The binder covered a surface of the gamma-glutamylcyclotransferase AIG2-like domain-containing protein from Flavobacteriaceae that combined a hydrophobic helical patch, an aromatic loop and an acidic stretch.

Target sequence: MNTDYLFVYGTLLQNVNNNMSAFLRAQATVISKGYFIGKLYKISWFPGDVLSNNETHKVYGTLVQLNTTKTIFDVLDDYEGFNANKPKESLFIRKKVTVFANNNHVYNAWVYLYNQKVNQQNRIVSGDFLKDAQS

Starting minibinder, 91 residues: MTLLEALEKLYEISKKYNILYADILAHNLGIPIGLIEIEGAENFSKSDIRYMRRRLKRVFEKAGKMDSELYKEGKEVFEEIMKQAEELEKQ

Co-folded model of the target and the binder:
Amino acid sequence: MNTDYLFVYGTLLQNVNNNMSAFLRAQATVISKGYFIGKLYKISWFPGDVLSNNETHKVYGTLVQLNTTKTIFDVLDDYEGFNANKPKESLFIRKKVTVFANNNHVYNAWVYLYNQKVNQQNRIVSGDFLKDAQS
Amino acid sequence: MTLLEALEKLYEISKKYNILYADILAHNLGIPIGLIEIEGAENFSKSDIRYMRRRLKRVFEKAGKMDSELYKEGKEVFEEIMKQAEELEKQ
Repeated sequence: MNTDYLFVYGTLLQNVNNNMSAFLRAQATVISKGYFIGKLYKISWFPGDVLSNNETHKVYGTLVQLNTTKTIFDVLDDYEGFNANKPKESLFIRKKVTVFANNNHVYNAWVYLYNQKVNQQNRIVSGDFLKDAQS
Repeated sequence: MTLLEALEKLYEISKKYNILYADILAHNLGIPIGLIEIEGAENFSKSDIRYMRRRLKRVFEKAGKMDSELYKEGKEVFEEIMKQAEELEKQ
């Protein structure tokens, strides 16, 4: 009951000095690093990810187990800009995807997917925003 | 003041406050700021403008409920953002 997983591929867990990261860390337990089958893009100062049908395309991140579901998603949806009543207009949409974890387990986890046009020239081919965002 | 300048001003105001929804507000302001800097506000569709307006209203109101001083400091700029967004939607 209340076993939900969230996959984080951006800066949300890395910004230890703000209230949003602290909120998530208080509500979640880190399970493992991993990836899902997708493509990652630099949109502006922030990343955006989409699903892919090509299994060589990977988006790397951190899988967490959520301690509570309803309240955390209200806040996460506000943060990411997901409106469940108007998903087509939302900047990010929340979907469950298959996550291949480094602990050799497979999880069905929530991820926020970018829901607007992407520029293929801005693809982050490594699939790892934090490593490629060092510059 | 342009829409970008108003968004940036509210962003700077939000950064002064150490509460959950001030960080959420700053994030939600940072997104359209970044997109406008790349593409220009005139290239946003009417639905993009409506989405931005609705998101910022929701998040600013929640932030203001958490901290009345944030609300007082930001309200004038927030209303300018809403006014300019509504004008863009009507074009």

The binder's second helix ran from target Met20 and Phe23, past Tyr79, to Trp45 and Phe46, while its third helix faced the region from Asp78 to Leu91. All structures and effects on binding described here were computed, and none was measured in a laboratory. Each variant was made from the template, the best design so far, and its edits were kept only if it became the new template.

## Variant 1

N18Y, L20T and I38S replaced a loop asparagine hydrogen-bonded to target Asn19, a second-helix leucine against Asn19, Met20 and Phe23, and an isoleucine against Ser44. The predicted interface was far less stable. Tyr18 lost the hydrogen bond, Thr20 no longer reached Asn19, and Ser38 had no lasting partner, suggesting that both ends of the helix had loosened.

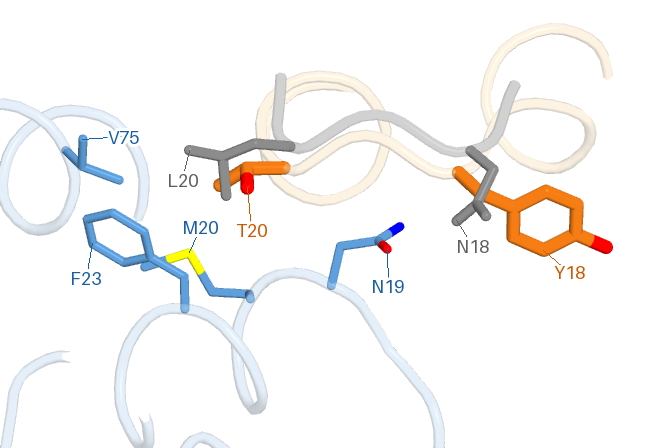
L20T and N18Y near target Asn19, Met20 and Phe23, with old side chains gray, new ones orange and target residues blue. Dashes in these pictures mark polar contacts in a single prediction; some don't hold up in repeat predictions, and the text doesn't count them.

## Variant 2

L20I altered the leucine on the hydrophobic patch, and R50F a third-helix arginine that grazed target Glu89. Once both were introduced, the modelled interaction weakened. Ile20 kept the same partners and Phe50 rested on Glu89, but binder Tyr51 and Arg55 each lost a hydrogen bond to the target backbone, perhaps outweighing the added packing.

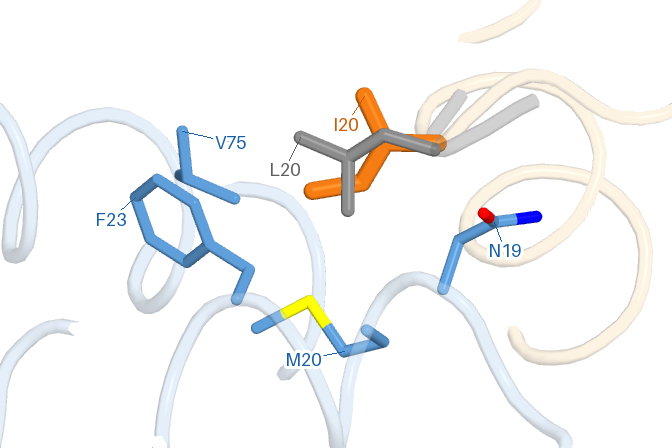
L20I beside target Asn19, Met20 and Phe23.

## Variant 3

L20Q, D23Q and I24F changed that leucine, an aspartate hydrogen-bonded to target Asn19, and an isoleucine lying against Met20, Asp78 and Tyr79. Together they greatly weakened predicted binding. The binder could not be placed reliably; a polar group on the hydrophobic patch or crowding by the new ring may have contributed.

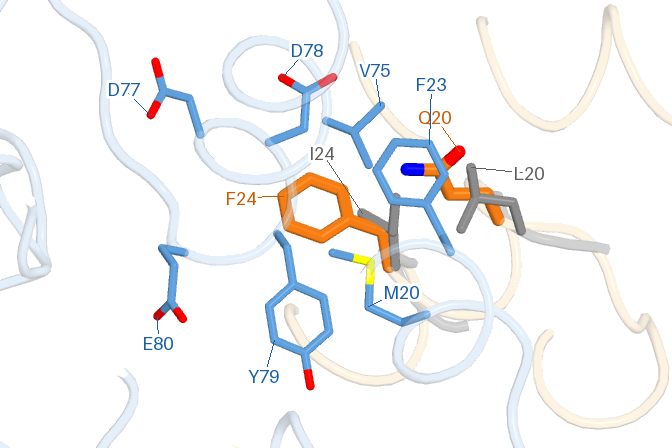
I24F and L20Q, laid onto the template's pose, near target Met20, Phe23, Asp78 and Tyr79.

## Variant 4

I31W enlarged a second-helix residue touching target Phe46 and Leu91, while R50K and R54E replaced arginines near Glu89 and Lys86, respectively. The interface was predicted to be less stable. Trp31 kept both partners, but binder Gly30 lost its backbone hydrogen bond to target Trp45, possibly displaced by the larger ring. Glu54 formed a salt bridge with Lys86, although both it and Lys50 lay near like charges.

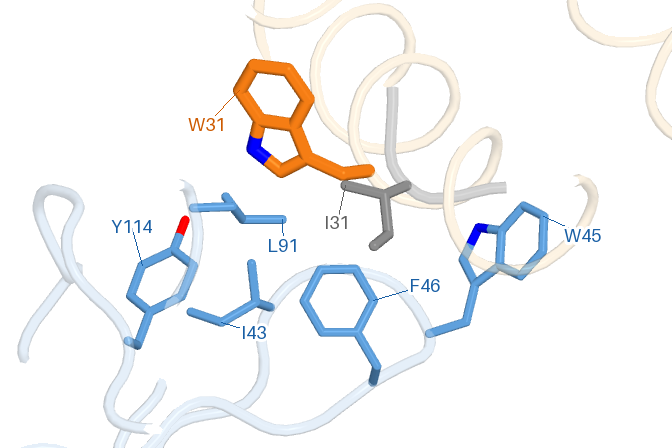
I31W among target Trp45, Phe46 and Leu91.

## Variant 5

I31N changed the same isoleucine, alongside Y51H and R55I in the third helix. Tyr51 had hydrogen-bonded to the target backbone at Gly81 and Leu91, and Arg55 at Asp77 and Asp78, also pairing with the charge of Asp78. With these edits, the computed interaction weakened. Asn31 retained its packing, His51 bonded to the Glu89 backbone instead, and Ile55 merely rested on Asp78 and Gly81. The lost polar contacts apparently went uncompensated.

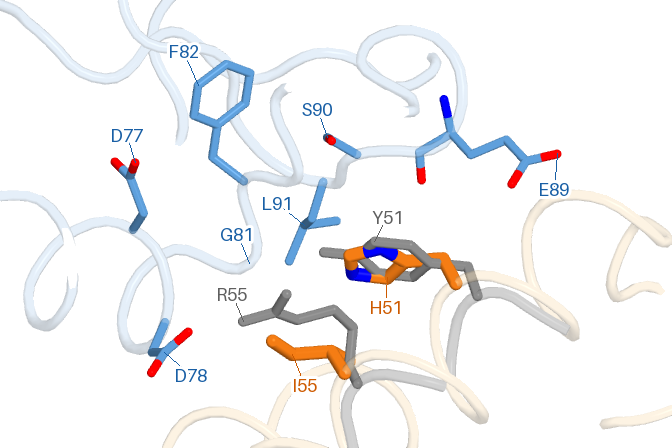
Y51H and R55I near target Asp78, Gly81, Glu89 and Leu91.

## Variant 6

I31L reshaped the side chain on target Phe46 and Leu91, and R58L replaced a third-helix arginine salt-bridged to Asp78. The pair sharply weakened predicted binding. Leu31 kept its partners, Leu58 scarcely reached Asp78, and binder Gly30 and Ile38 lost contacts with the aromatic loop. Small disturbances along both helices may have added up.

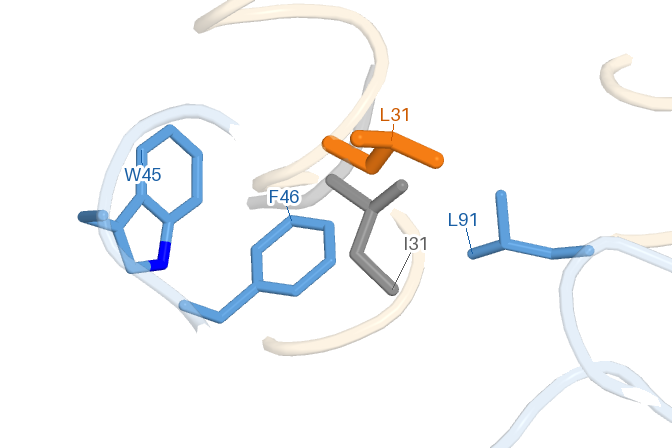
I31L beside target Trp45, Phe46 and Leu91.

## Variant 7

N18Y, L20K and I38L altered the residues contacting target Asn19, the hydrophobic patch and Ser44, respectively. The resulting interface was expected to be much less stable. No dependable pose emerged, though placing a lysine's charge against Met20 and Phe23 was a plausible cost.

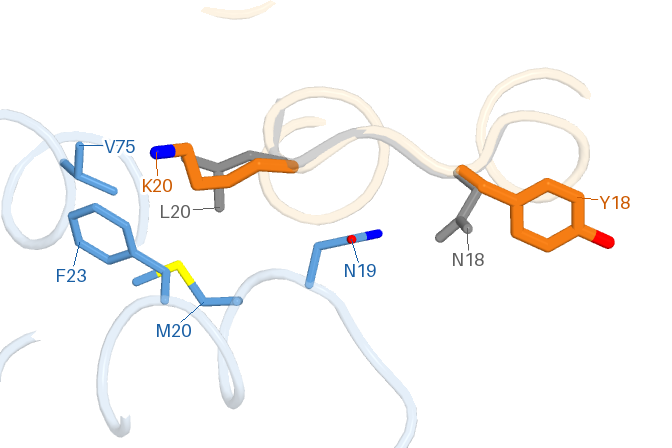
L20K and N18Y, laid onto the template's pose, near target Asn19, Met20 and Phe23.

## Variant 8

D23S shortened the aspartate bonded to both the backbone and side chain of target Asn19, and R58I replaced a charged partner of Asp78. Once they were made, the predicted interaction weakened. Both new residues only brushed the target, and a new backbone hydrogen bond from binder Ile19 to Asn19 seemed insufficient compensation.

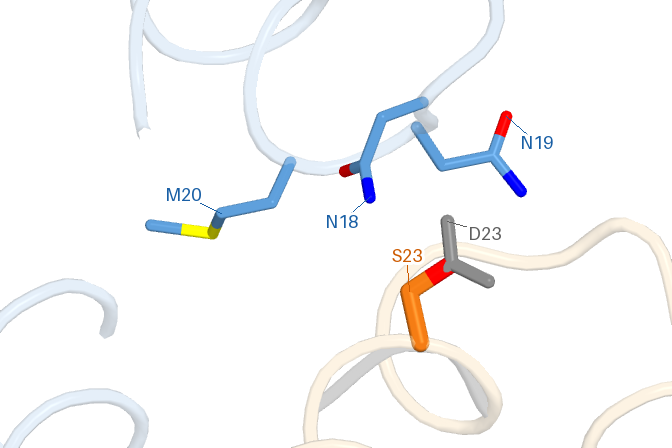
D23S beside target Asn18, Asn19 and Met20.

## Variant 9

D23T changed the same aspartate, and D48V a third-helix aspartate in marginal contact with target Gln116. These edits strengthened predicted binding, and the variant became the template. Thr23 kept a hydrogen bond to Asn19, while Val48 grazed Leu91. Binder Ile19, Gly34 and Ser45 gained hydrogen bonds to target Asn19, Ser44 and Gln116, respectively, although Tyr51 lost some contacts. The binder may have settled more favorably, but neither edit could be credited alone.

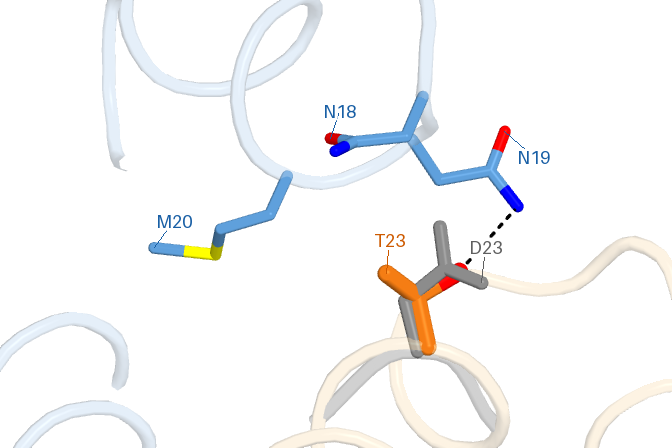
D23T beside target Asn18, Asn19 and Met20.

## Variant 10

Y21R replaced a second-helix tyrosine that packed against and hydrogen-bonded to target Asp78. V48Q changed the valine near Leu91, and R54E an arginine now salt-bridged to Glu89. The modelled interface was far less stable. Yet Arg21 paired with Asp78, Glu54 paired with Lys86, and Gln48 bonded to Gln116. The contacts explained the result poorly, although binder Ile24 did lose its packing against target Met20.

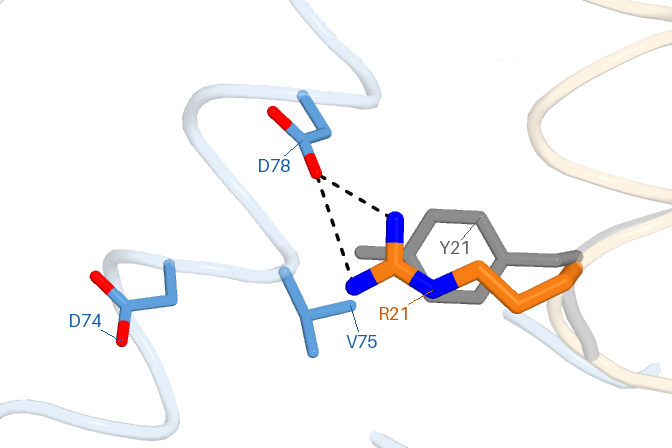
Y21R near target Asp74, Val75 and Asp78.

## Variant 11

Y21F removed the hydroxyl bonded to target Asp78, and R54K exchanged the arginine paired with Glu89 for another cation. With both in place, the predicted interaction weakened greatly. No trustworthy pose was found. The hydroxyl may have mattered, but its loss was not separated from that of arginine's broad guanidinium group.

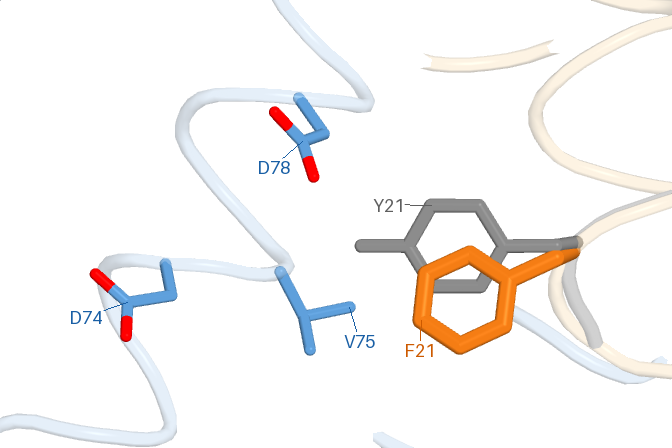
Y21F, laid onto the template's pose, near target Asp74, Val75 and Asp78.

## Variant 12

L20F enlarged the leucine on the hydrophobic patch, S45A removed a loop hydroxyl bonded to target Gln116, and R58H replaced an arginine paired with Asp78. They severely weakened computed binding. The binder's placement was uncertain, leaving crowding at the patch and the loss of polar partners as conjectures.

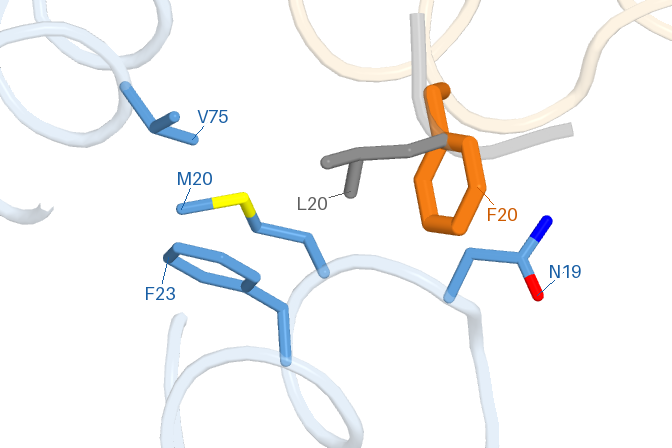
L20F, laid onto the template's pose, near target Asn19, Met20 and Phe23.

## Variant 13

T23D restored aspartate where threonine had bonded to target Asn19. I31K replaced the isoleucine on Phe46, and R55I the arginine that paired with Asp78 and touched Asn83. The predicted interface was more stable, and this variant became the template.

Asp23 regained its bond to the Asn19 backbone, and Ile55 lay against Gly81 and Asn83. Lys31 ran along target Trp45, Phe46, Leu91 and Phe92 and formed a salt bridge with Glu80. Lysine probably suited this site because its hydrocarbon stem could pack among nonpolar groups while its tip reached the acid. That gain may explain why R55I was tolerated here, having accompanied a decline in variant 5, though no edit was isolated.

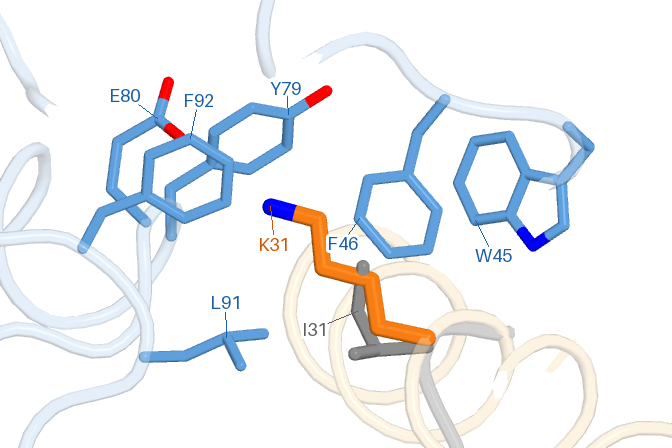
I31K among target Trp45, Phe46, Glu80, Leu91 and Phe92.

## Variant 14

Y21M and Y51A replaced two tyrosines, one bonded to target Asp78 and the other lying on Gly81 and Leu91. Once they were introduced, the modelled interaction became much weaker. Met21 made no persistent contact, and Ala51 only skimmed Glu89 and Gln116. Neither seemed able to cover the surface that a tyrosine had occupied.

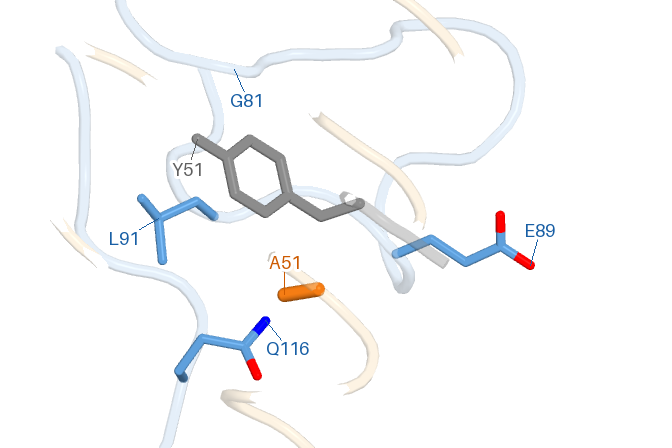
Y51A near target Gly81, Glu89, Leu91 and Gln116.

## Variant 15

K31I and I55R reverted the lysine paired with target Glu80 and the isoleucine on Gly81 and Asn83, while E37D shortened a second-helix residue lacking a stable target contact. The edits greatly weakened predicted binding. No reliable pose remained. Losing the Glu80 salt bridge was at most a partial explanation, since the starting design had docked with both Ile31 and Arg55; aspartate's lower helix propensity may also have contributed.

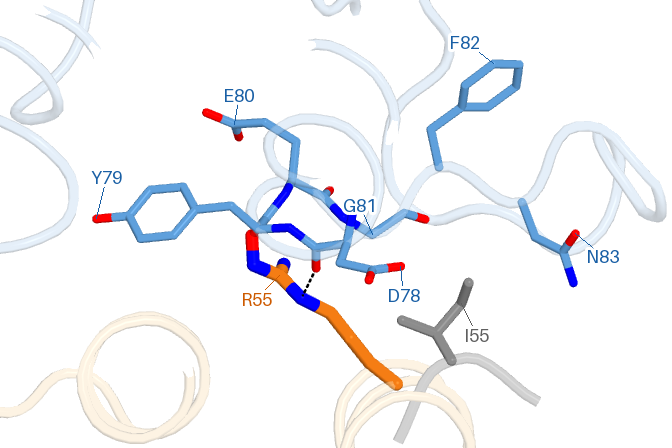
I55R, laid onto the template's pose, near target Asp78, Gly81 and Asn83.

## Variant 16

K31A truncated the lysine reaching target Glu80, S45M replaced the serine bonded to Gln116, and R50I changed an arginine resting on Glu89. The computed interface was far less stable. Ala31 touched only Phe46 and Leu91, Met45 met Lys117, and Ile50 stayed on Glu89. Binder His27, Gly30 and Leu35 lost contacts with Trp45 or Phe46, suggesting a looser hold on the aromatic loop.

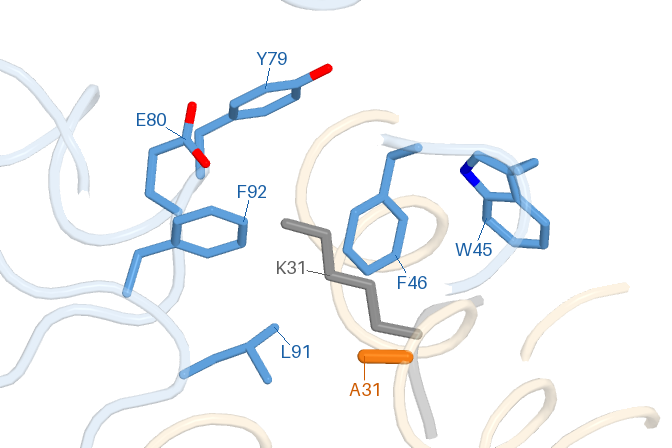
K31A among target Trp45, Phe46, Glu80 and Leu91.

## What the predictions favored

The best design was variant 13, which differed from the start by I31K, D48V and R55I and had a confidently predicted interface.

Final sequence: MTLLEALEKLYEISKKYNILYADILAHNLGKPIGLIEIEGAENFSKSVIRYMRRILKRVFEKAGKMDSELYKEGKEVFEEIMKQAEELEKQ

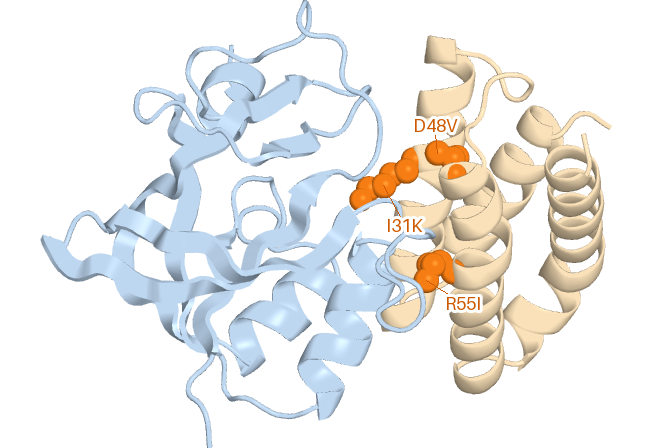
The final complex, with the target pale blue, the binder pale orange and side chains differing from the start as orange spheres.

Because edits always came in groups, preferences at single positions remained inferences. On the binder's second helix, the predictions favored medium-sized aliphatic residues, Leu20 and Ile24, against the patch around target Met20, and Tyr21 with its hydroxyl toward Asp78. Target Asn19 was best met by hydrogen-bonding partners: binder Asn18 and aspartate or threonine at position 23. Lysine at 31 combined packing on the aromatic loop with a salt bridge to Glu80, while the unedited His27, Asn28 and Gly30 supplied nearby hydrogen bonds.

Around the third helix, they favored Ser45 and Val48 beside target Gln116, Tyr51 over Gly81 and Leu91, and arginines at 50 and 54 near Glu89. Isoleucine served at 55 when Lys31 was present, and binder Lys62 kept a positive charge beside Asp78. The predictions disfavored variants that put polar or bulky residues at 20, replaced Tyr21 or Tyr51, or removed Lys31. Every variant replacing Arg58 also fared worse, although that residue was not among the final contacts. New salt bridges did not ensure better predicted binding when existing packing and hydrogen bonds were lost.